Editing a minibinder against a YprB ribonuclease H-like protein

The surface covered by this binder runs across several strands of the target, the neighbouring loops and a helical flank, and it mixes hydrophobic patches with a pair of acidic side chains. The target is a YprB ribonuclease H-like domain-containing protein from the Parcubacteria group, possibly just one domain of it. All structures and binding effects here are computed predictions, and none comes from experiment.

Target sequence: MPNGMRKIVFDIETKNFLSEVEKIDLALVAIHDSLTDSYSSYLEEDLAKLWPILERADMLIGFNSDHFDIPILNKYYPGDLTKIKSLDILKEIKDSYGRRMRLRRAT

Starting binder, 87 residues: MEEKIYSYLEVKKNENGEIEKLKIAFKSDFIIKEIDVELEEDGGTEEVYKLGYISEEILKNYKKQIKKIKKESTEFLKKLKKTLEVL

Folding the sequences together gives this model.
């Protein structure tokens, strides 16, 4: 029934902050699902309901998510979330702008 | 009782429509996020971003607070989603 790419925009909240990202404990995940155009959120005890949504997504979208959110979520997921196509907004900003900055002059 | 949510979004694009500055500031009762990415002229990057986390005291009252925390997290996600509309 979907007539396009299913995009999941997501962000997490954590219970702590540690230099070793894989040791950080998840508090919740908030998502927007383009299929339903709706927002939902999932506590650690609700993650079993989240996984089918992410598995069926065509793209996961977040900020600094490849280095932070995804590694943390992978602690809880019985598979590997890095196999799902990901758009990391921070990477996109750096990648597109970096090539242009080499040509600019201060004056 | 006053709800105090501060939120701010700034996106600056270059002539090709590429983002060269992104700033999101979000402060609510339980969630604080700050994203500040600005690219430098000499090829370096200046980035400030803050990942919010929920204090241990709030976790002790988690059931009581969960609806408000979920609402605040959704409000931040709406701001983050807005940046996609300008990509």
């Amino acid at each position: 029934m979907p007539n396009g790419m299913r995009k999941i925009v997501f962000d997490i909240e954590t219970k702590n902050f540690l230099s070793e990202v894989e040791k950080i404990d998840l508090a919740l995940v908030a998502i927007h699902d383009s299929l339903t155009d709706s927002y939902s959120s999932y506590l650690e005890e609700d993650l079993a309901k989240l996984w089918p949504i992410l598995e069926r997504a065509d793209m996961l979208i977040g900020f600094n998510s490849d280095h932070f959110d995804i590694p943390i979520l992978n602690k809880y997921y019985p598979g590997d979330l890095t196999k799902i196509k990901s758009l990391d907004i921070l990477k996109e900003i750096k990648d597109s702008y970096g090539r242009r900055m080499r040509l600019r002059r201060a004056t | 009782m006053e709800e105090k949510i501060y939120s701010y979004l700034e996106v600056k694009k270059n002539e090709n429509g590429e983002i060269e500055k992104l700033k999101i500031a979000f402060k609510s009762d339980f969630i604080i996020k700050e994203i500040d990415v600005e690219l430098e002229e000499d090829g370096g990057t200046e980035e400030v971003y803050k990942l919010g986390y929920i204090s241990e005291e709030i976790l002790k009252n988690y059931k009581k607070q969960i609806k408000k925390i979920k609402k605040e997290s959704t409000e931040f996600l709406k701001k983050l989603k807005k940046t996609l509309e300008v990509l």

In the starting model, the binder's third strand lays I35, V37 and L39 across the target's F63, L90, I93 and Y97, while binder K33 forms salt bridges with the target's D11 and E13. The binder's second helix rests mainly on the target's strands. Each variant is built on the current lead, the best design so far, and compared with it. The starting binder is the first lead.

The first variant, E41→I/Y62→M, is flagged as probably far looser than the current lead. Binder E41 is a loop residue that grazes the target's M101 and R104, and binder Y62, in another loop, lies against target L43. The variant has no reliable bound pose, so the loss cannot be divided between the missing charge and the missing ring.

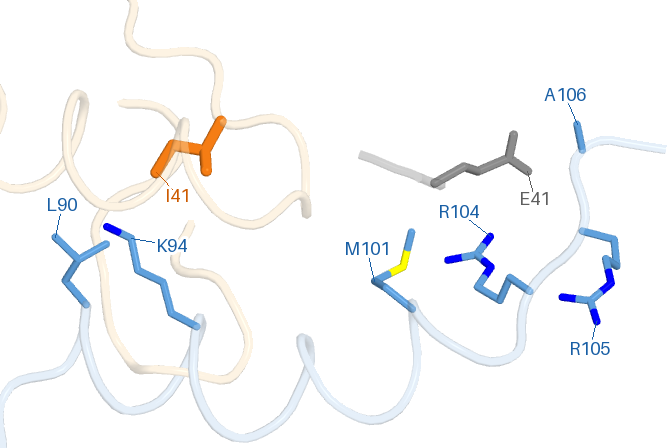
E41→I overlaid on the lead's pose near target M101 and R104, with the old side chain gray, the new one orange and target residues blue. Dashes in these pictures mark polar contacts in a single prediction; the text follows the consensus of the predictions, so the two can differ.

The I19→M/K81→F variant, set against the current lead, is predicted to be a weaker binder. Methionine in the loop still meets target I93, and phenylalanine on the second helix still meets target V9 and H32, so neither finds a new partner. Elsewhere, binder G52 gains a backbone hydrogen bond to target T14, but binder Y49, L51 and Y53 lose their respective contacts with target F63, F68 and N16.

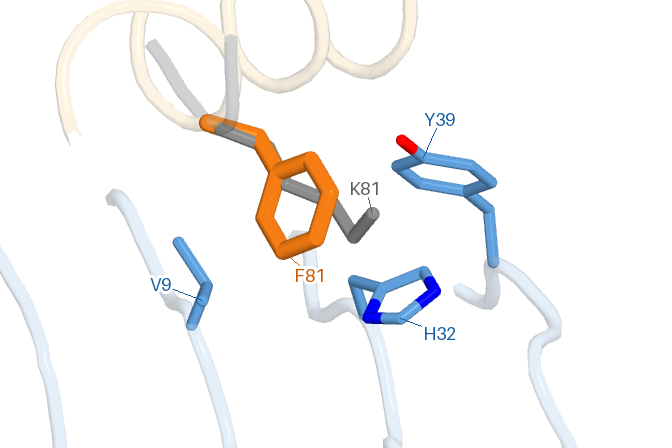
K81→F beside target V9, H32 and Y39.

For the binder carrying V48→F, the modelled association is strongly disfavored relative to the current lead. This loop valine has no steady contact with the target, and with phenylalanine the complex cannot be placed with confidence. A bulky ring might disturb the loop, but the contacts offer no explanation.

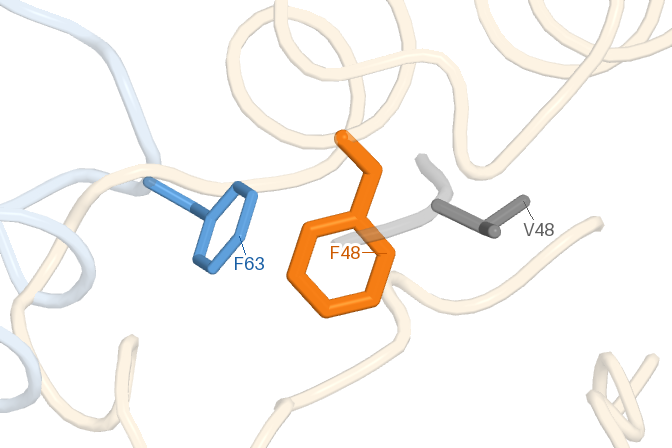
V48→F overlaid on the lead's pose near target F63.

Predicted binding, given E18→I, drops sharply. Binder E18 sits in a loop against target R100, and isoleucine replaces its flexible, acidic side chain with a branched hydrocarbon. No dependable pose emerges, so we learn only that this edit alone does not suit the starting sequence.

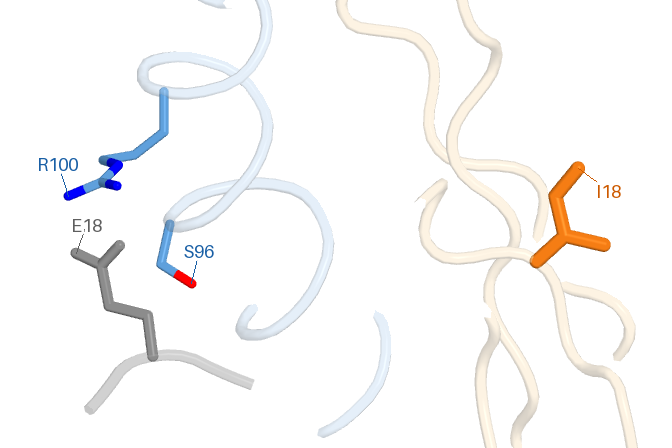
E18→I overlaid on the lead's pose near target S96 and R100.

If we introduce E41→S/L80→Y, we see much looser binding in the prediction. Binder L80, on the second helix, fits against the target's hydrophobic F63 and I89. Tyrosine may be too large or too polar there, but the pose is unresolved, and the serine at the edge of the interface could also contribute.

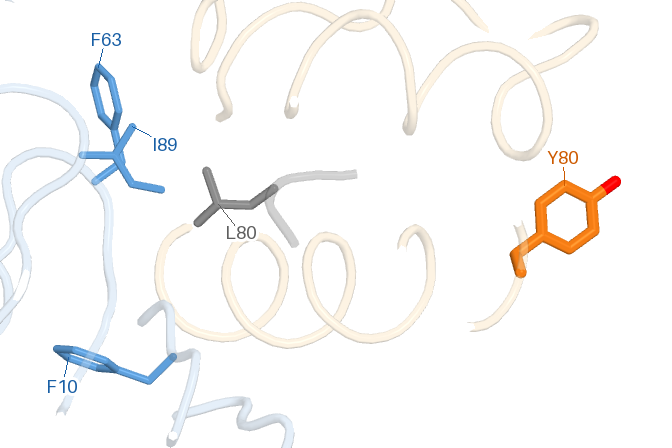
L80→Y overlaid on the lead's pose among target F10, F63 and I89.

D42→F is flagged as probably far looser than the current lead. The binder's loop aspartate only brushes target M101, and the phenylalanine variant yields no trustworthy pose. So light a contact does not account for so large a loss.

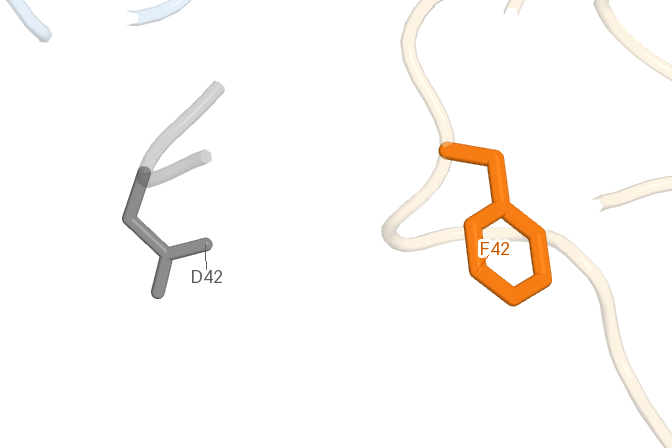
D42→F overlaid on the lead's pose, with no target residue close enough to draw.

The I19→L/L77→K variant is expected to be a much weaker binder than the current lead, and it has no convincing pose. Binder L77 reaches from the second helix into a patch formed by target V9, F10, A30, I31, H32 and Y39. Burying a charge among mostly nonpolar groups is costly, which makes lysine the likelier culprit, although the milder swap beside target I93 is not tested separately.

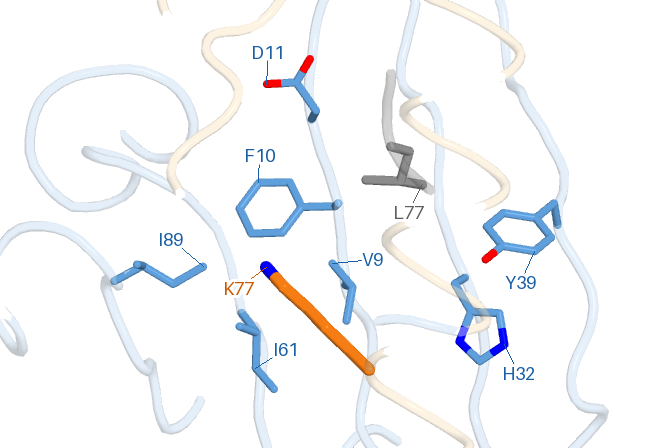
L77→K overlaid on the lead's pose among target V9, F10, H32 and Y39.

For the binder carrying E18→D/E41→I, the computed association is disfavored relative to the current lead. Locally both edits look attractive. Aspartate adds a salt bridge to target R100, while isoleucine settles against target M101 and R104 and makes a backbone hydrogen bond to target Y97. The only contact lost is between binder Y53 and target N16, so counting new interactions would mislead us here.

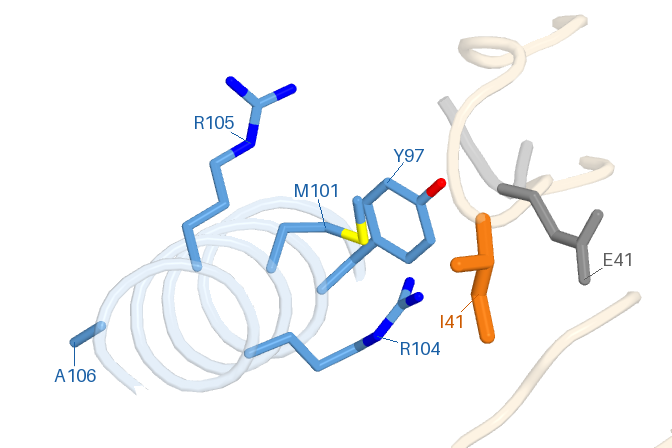
E41→I beside target Y97, M101 and R104.

Predicted binding, given L39→I, rises, and this variant becomes the current lead. On the binder's third strand, isoleucine covers target I93 and Y97 just as leucine did. It branches closer to the backbone, a shape that favors strands and may steady this one. Farther away, binder K50 gains salt bridges to target D11 and D69 and a hydrogen bond to the backbone of target F63, while binder Y49, L51 and K70 each give up a contact.

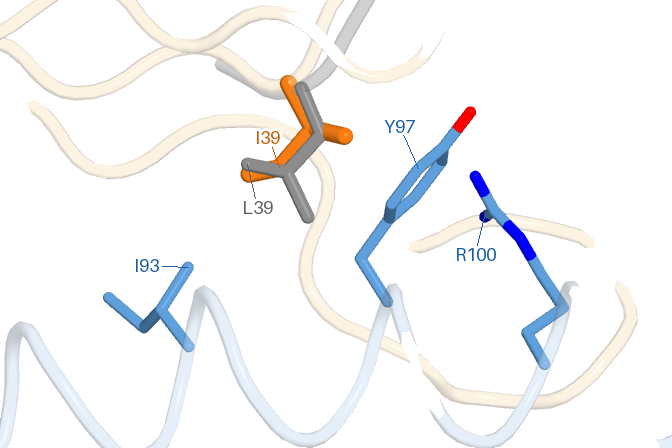
L39→I beside target I93, Y97 and R100.

If we introduce L80→W, the model shows much looser binding. Leucine touches target F63 and I89, whereas tryptophan touches G62 and F63, and the whole pose shifts. Binder E18 and L22 part from target R100 and I93, and binder K50 loses its hydrogen bond. Together with the tyrosine variant, this suggests that the site has no room for a large ring.

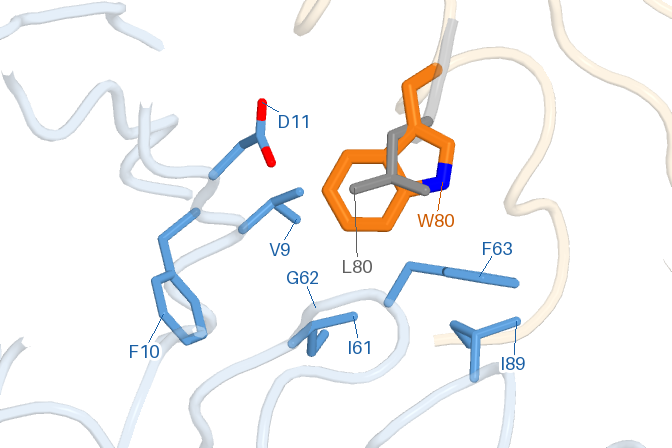
L80→W among target G62, F63 and I89.

E46→T is flagged as probably far looser than the current lead. This binder loop position has no lasting contact with the target, yet threonine leaves the complex without a reliable pose. The contacts do not tell us why.

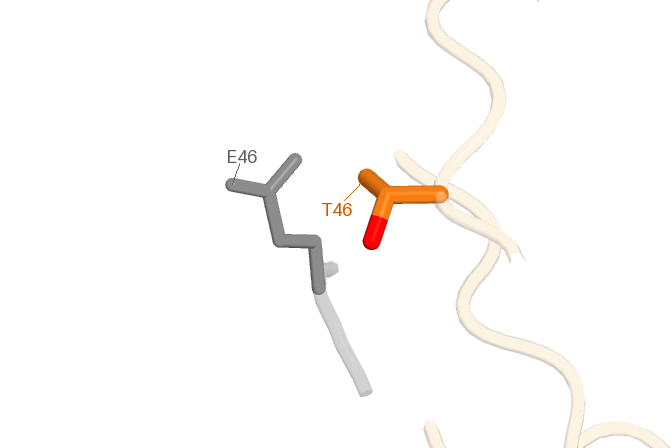
E46→T overlaid on the lead's pose, with no target residue within drawing range.

The D42→E/L51→I variant, set against the current lead, is a weaker binder in the prediction. Both binder loop positions let go: residue 42 loses its faint touch on target Y97, and residue 51 leaves target F17. Binder I39 also comes off target I93, and binder Y53 off target K15 and N16. New contacts with target E13, T14 and L43 apparently do not compensate.

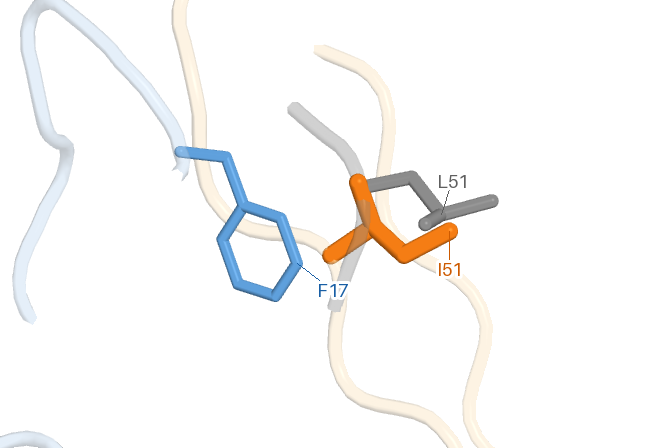
L51→I near target F17.

For the binder carrying E18→I/G52→T, the predicted association is favored over the current lead, and both edits are carried forward alongside I39. Isoleucine gives up the salt bridge that E18 makes with target R100 in the lead, but lies against both R100 and Y97. Threonine, like the glycine before it, only skims target E13 and T14, though it may stiffen its loop. Binder L59 gains target A27 and binder K70 gains target L28 and L43, while binder K50 loses its salt bridges and hydrogen bond. Since E18→I alone fared badly in the starting sequence, its effect seems to depend on context, and neither edit can take sole credit.

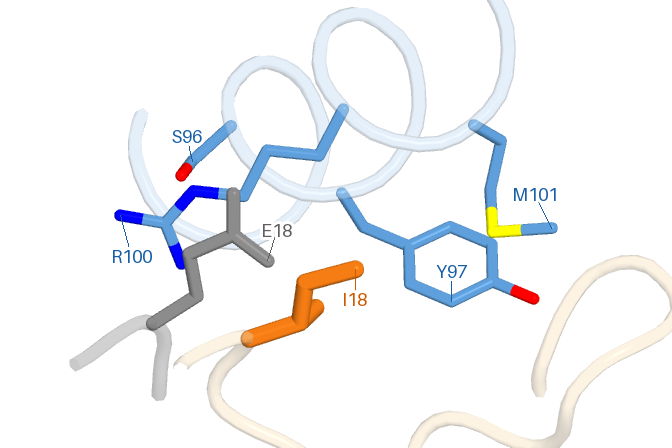
E18→I beside target Y97, R100 and M101.

Modelled binding, given T45→I/S73→N, drops steeply. Binder T45 is a loop residue with no steady partner, and binder S73, on the second helix, lightly touches target E13, L28, A30 and S41. Asparagine could crowd that spot, but without a dependable pose either edit may be responsible.

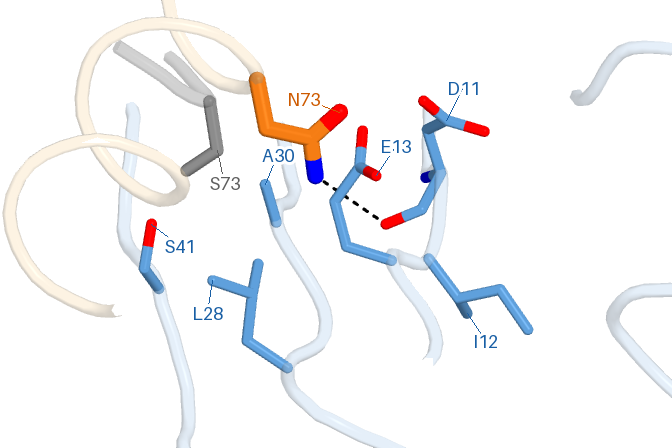
S73→N near target E13, L28, A30 and S41.

If we introduce E41→Y/I69→M, we can expect much looser binding. In the current lead, binder E41 makes a backbone hydrogen bond to target Y97, and binder I69, on the second helix, just reaches target L28. Neither contact obviously forbids the new side chain, so the uncertain pose that results remains unexplained.

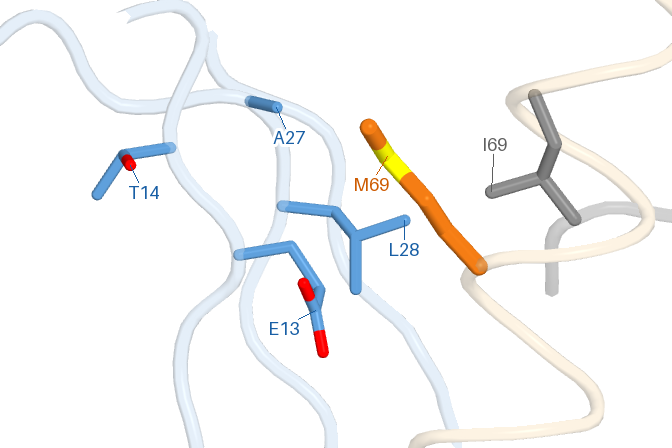
I69→M near target A27 and L28.

K33→V/L51→V is flagged as probably far looser than the current lead, and no firm pose is found. From the third strand, binder K33 pairs with target D11 and E13 and donates a hydrogen bond to the backbone of target I12. A valine side chain can do none of this. Binder L51 hardly touches target F68, so the lost lysine is the more plausible cause, though it is not isolated.

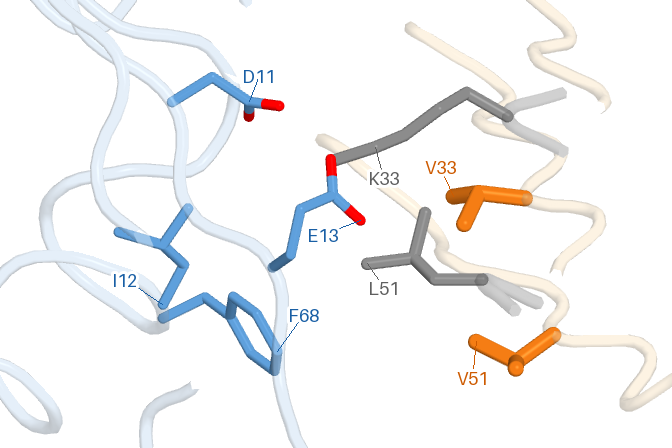
K33→V/L51→V overlaid on the lead's pose near target D11, I12, E13 and F68.

The K70→H variant is predicted to be a much weaker binder than the current lead. On the second helix, lysine stretches across target L28, S41 and L43. Histidine keeps only S41 and adds a hydrogen bond to it. The long hydrocarbon stem of lysine seems to be worth more than that new polar contact.

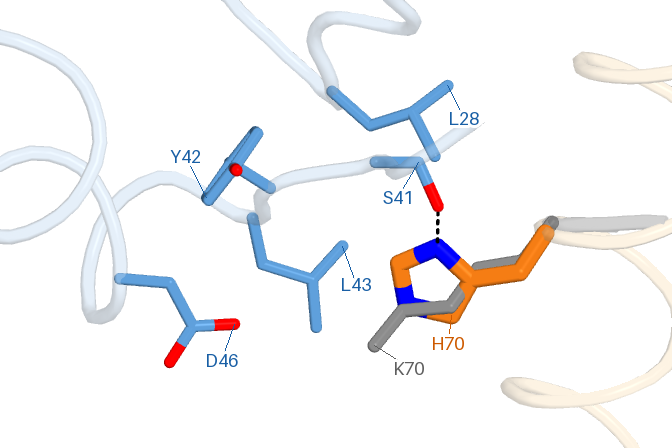
K70→H among target L28, S41 and L43.

For the binder carrying E41→K/K70→S, the computed association is heavily disfavored relative to the current lead, with no settled pose. Serine is too short to span the target's L28 and L43, which fits the histidine result. The charge reversal at binder position 41, near the target's arginines, may add to the loss.

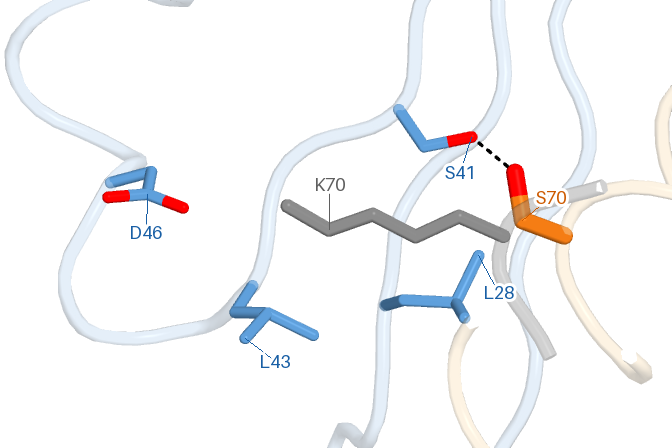
K70→S among target L28, S41 and L43.

Predicted binding, given I39→L/E40→V, drops. The restored leucine on the binder's strand keeps target Y97 but loses I93, while valine in the adjoining loop preserves the glutamate's backbone hydrogen bond to Y97. This agrees with the earlier preference for isoleucine, although the valine may share responsibility.

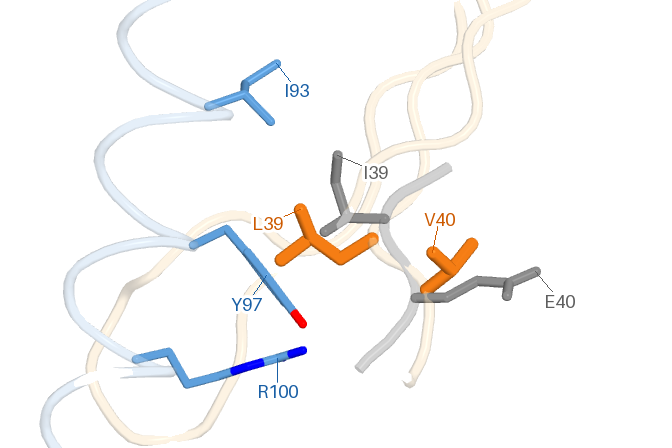
I39→L/E40→V beside target I93, Y97 and R100.

The best design overall carries E18→I/L39→I/G52→T. It is predicted to bind far better than the starting binder, and its interface is modelled with confidence.

Final binder: MEEKIYSYLEVKKNENGIIEKLKIAFKSDFIIKEIDVEIEEDGGTEEVYKLTYISEEILKNYKKQIKKIKKESTEFLKKLKKTLEVL

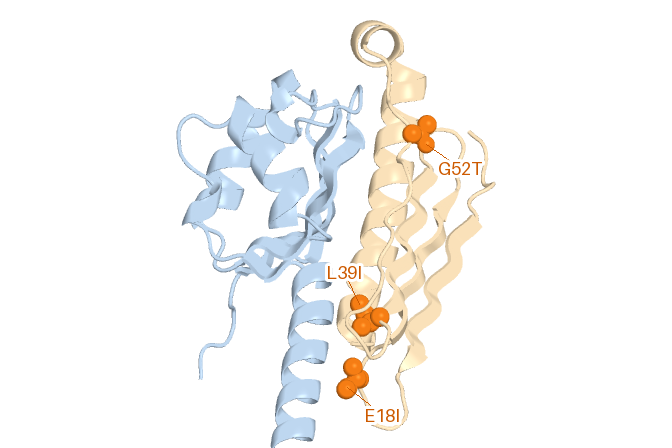
The whole final complex, with the target pale blue, the binder pale orange and side chains that differ from the start as orange spheres.

Against the target's helical patch of I93, Y97 and R100, the predictions favor branched hydrophobic side chains: isoleucine at binder position 39 and, in company with T52, at position 18. Binder I35 and V37 extend this cover over target F63 and L90. On the second helix, they favor leucine at 77 for the target's strands, leucine at 80 for target F63 and I89, and a long lysine at 70 to span target L28 and L43. The target's acidic D11 and E13 appear to want the positive charge of binder K33.

The predictions argue against large rings at binder position 80, shorter side chains at 70 and, less directly, a charge at 77 or the loss of one at 33. They also counsel caution in the binder loop from 41 to 48, where every variant tried fares worse despite sparse contact with the target. An added salt bridge or hydrogen bond is no assurance of better predicted binding, especially when it costs hydrophobic packing.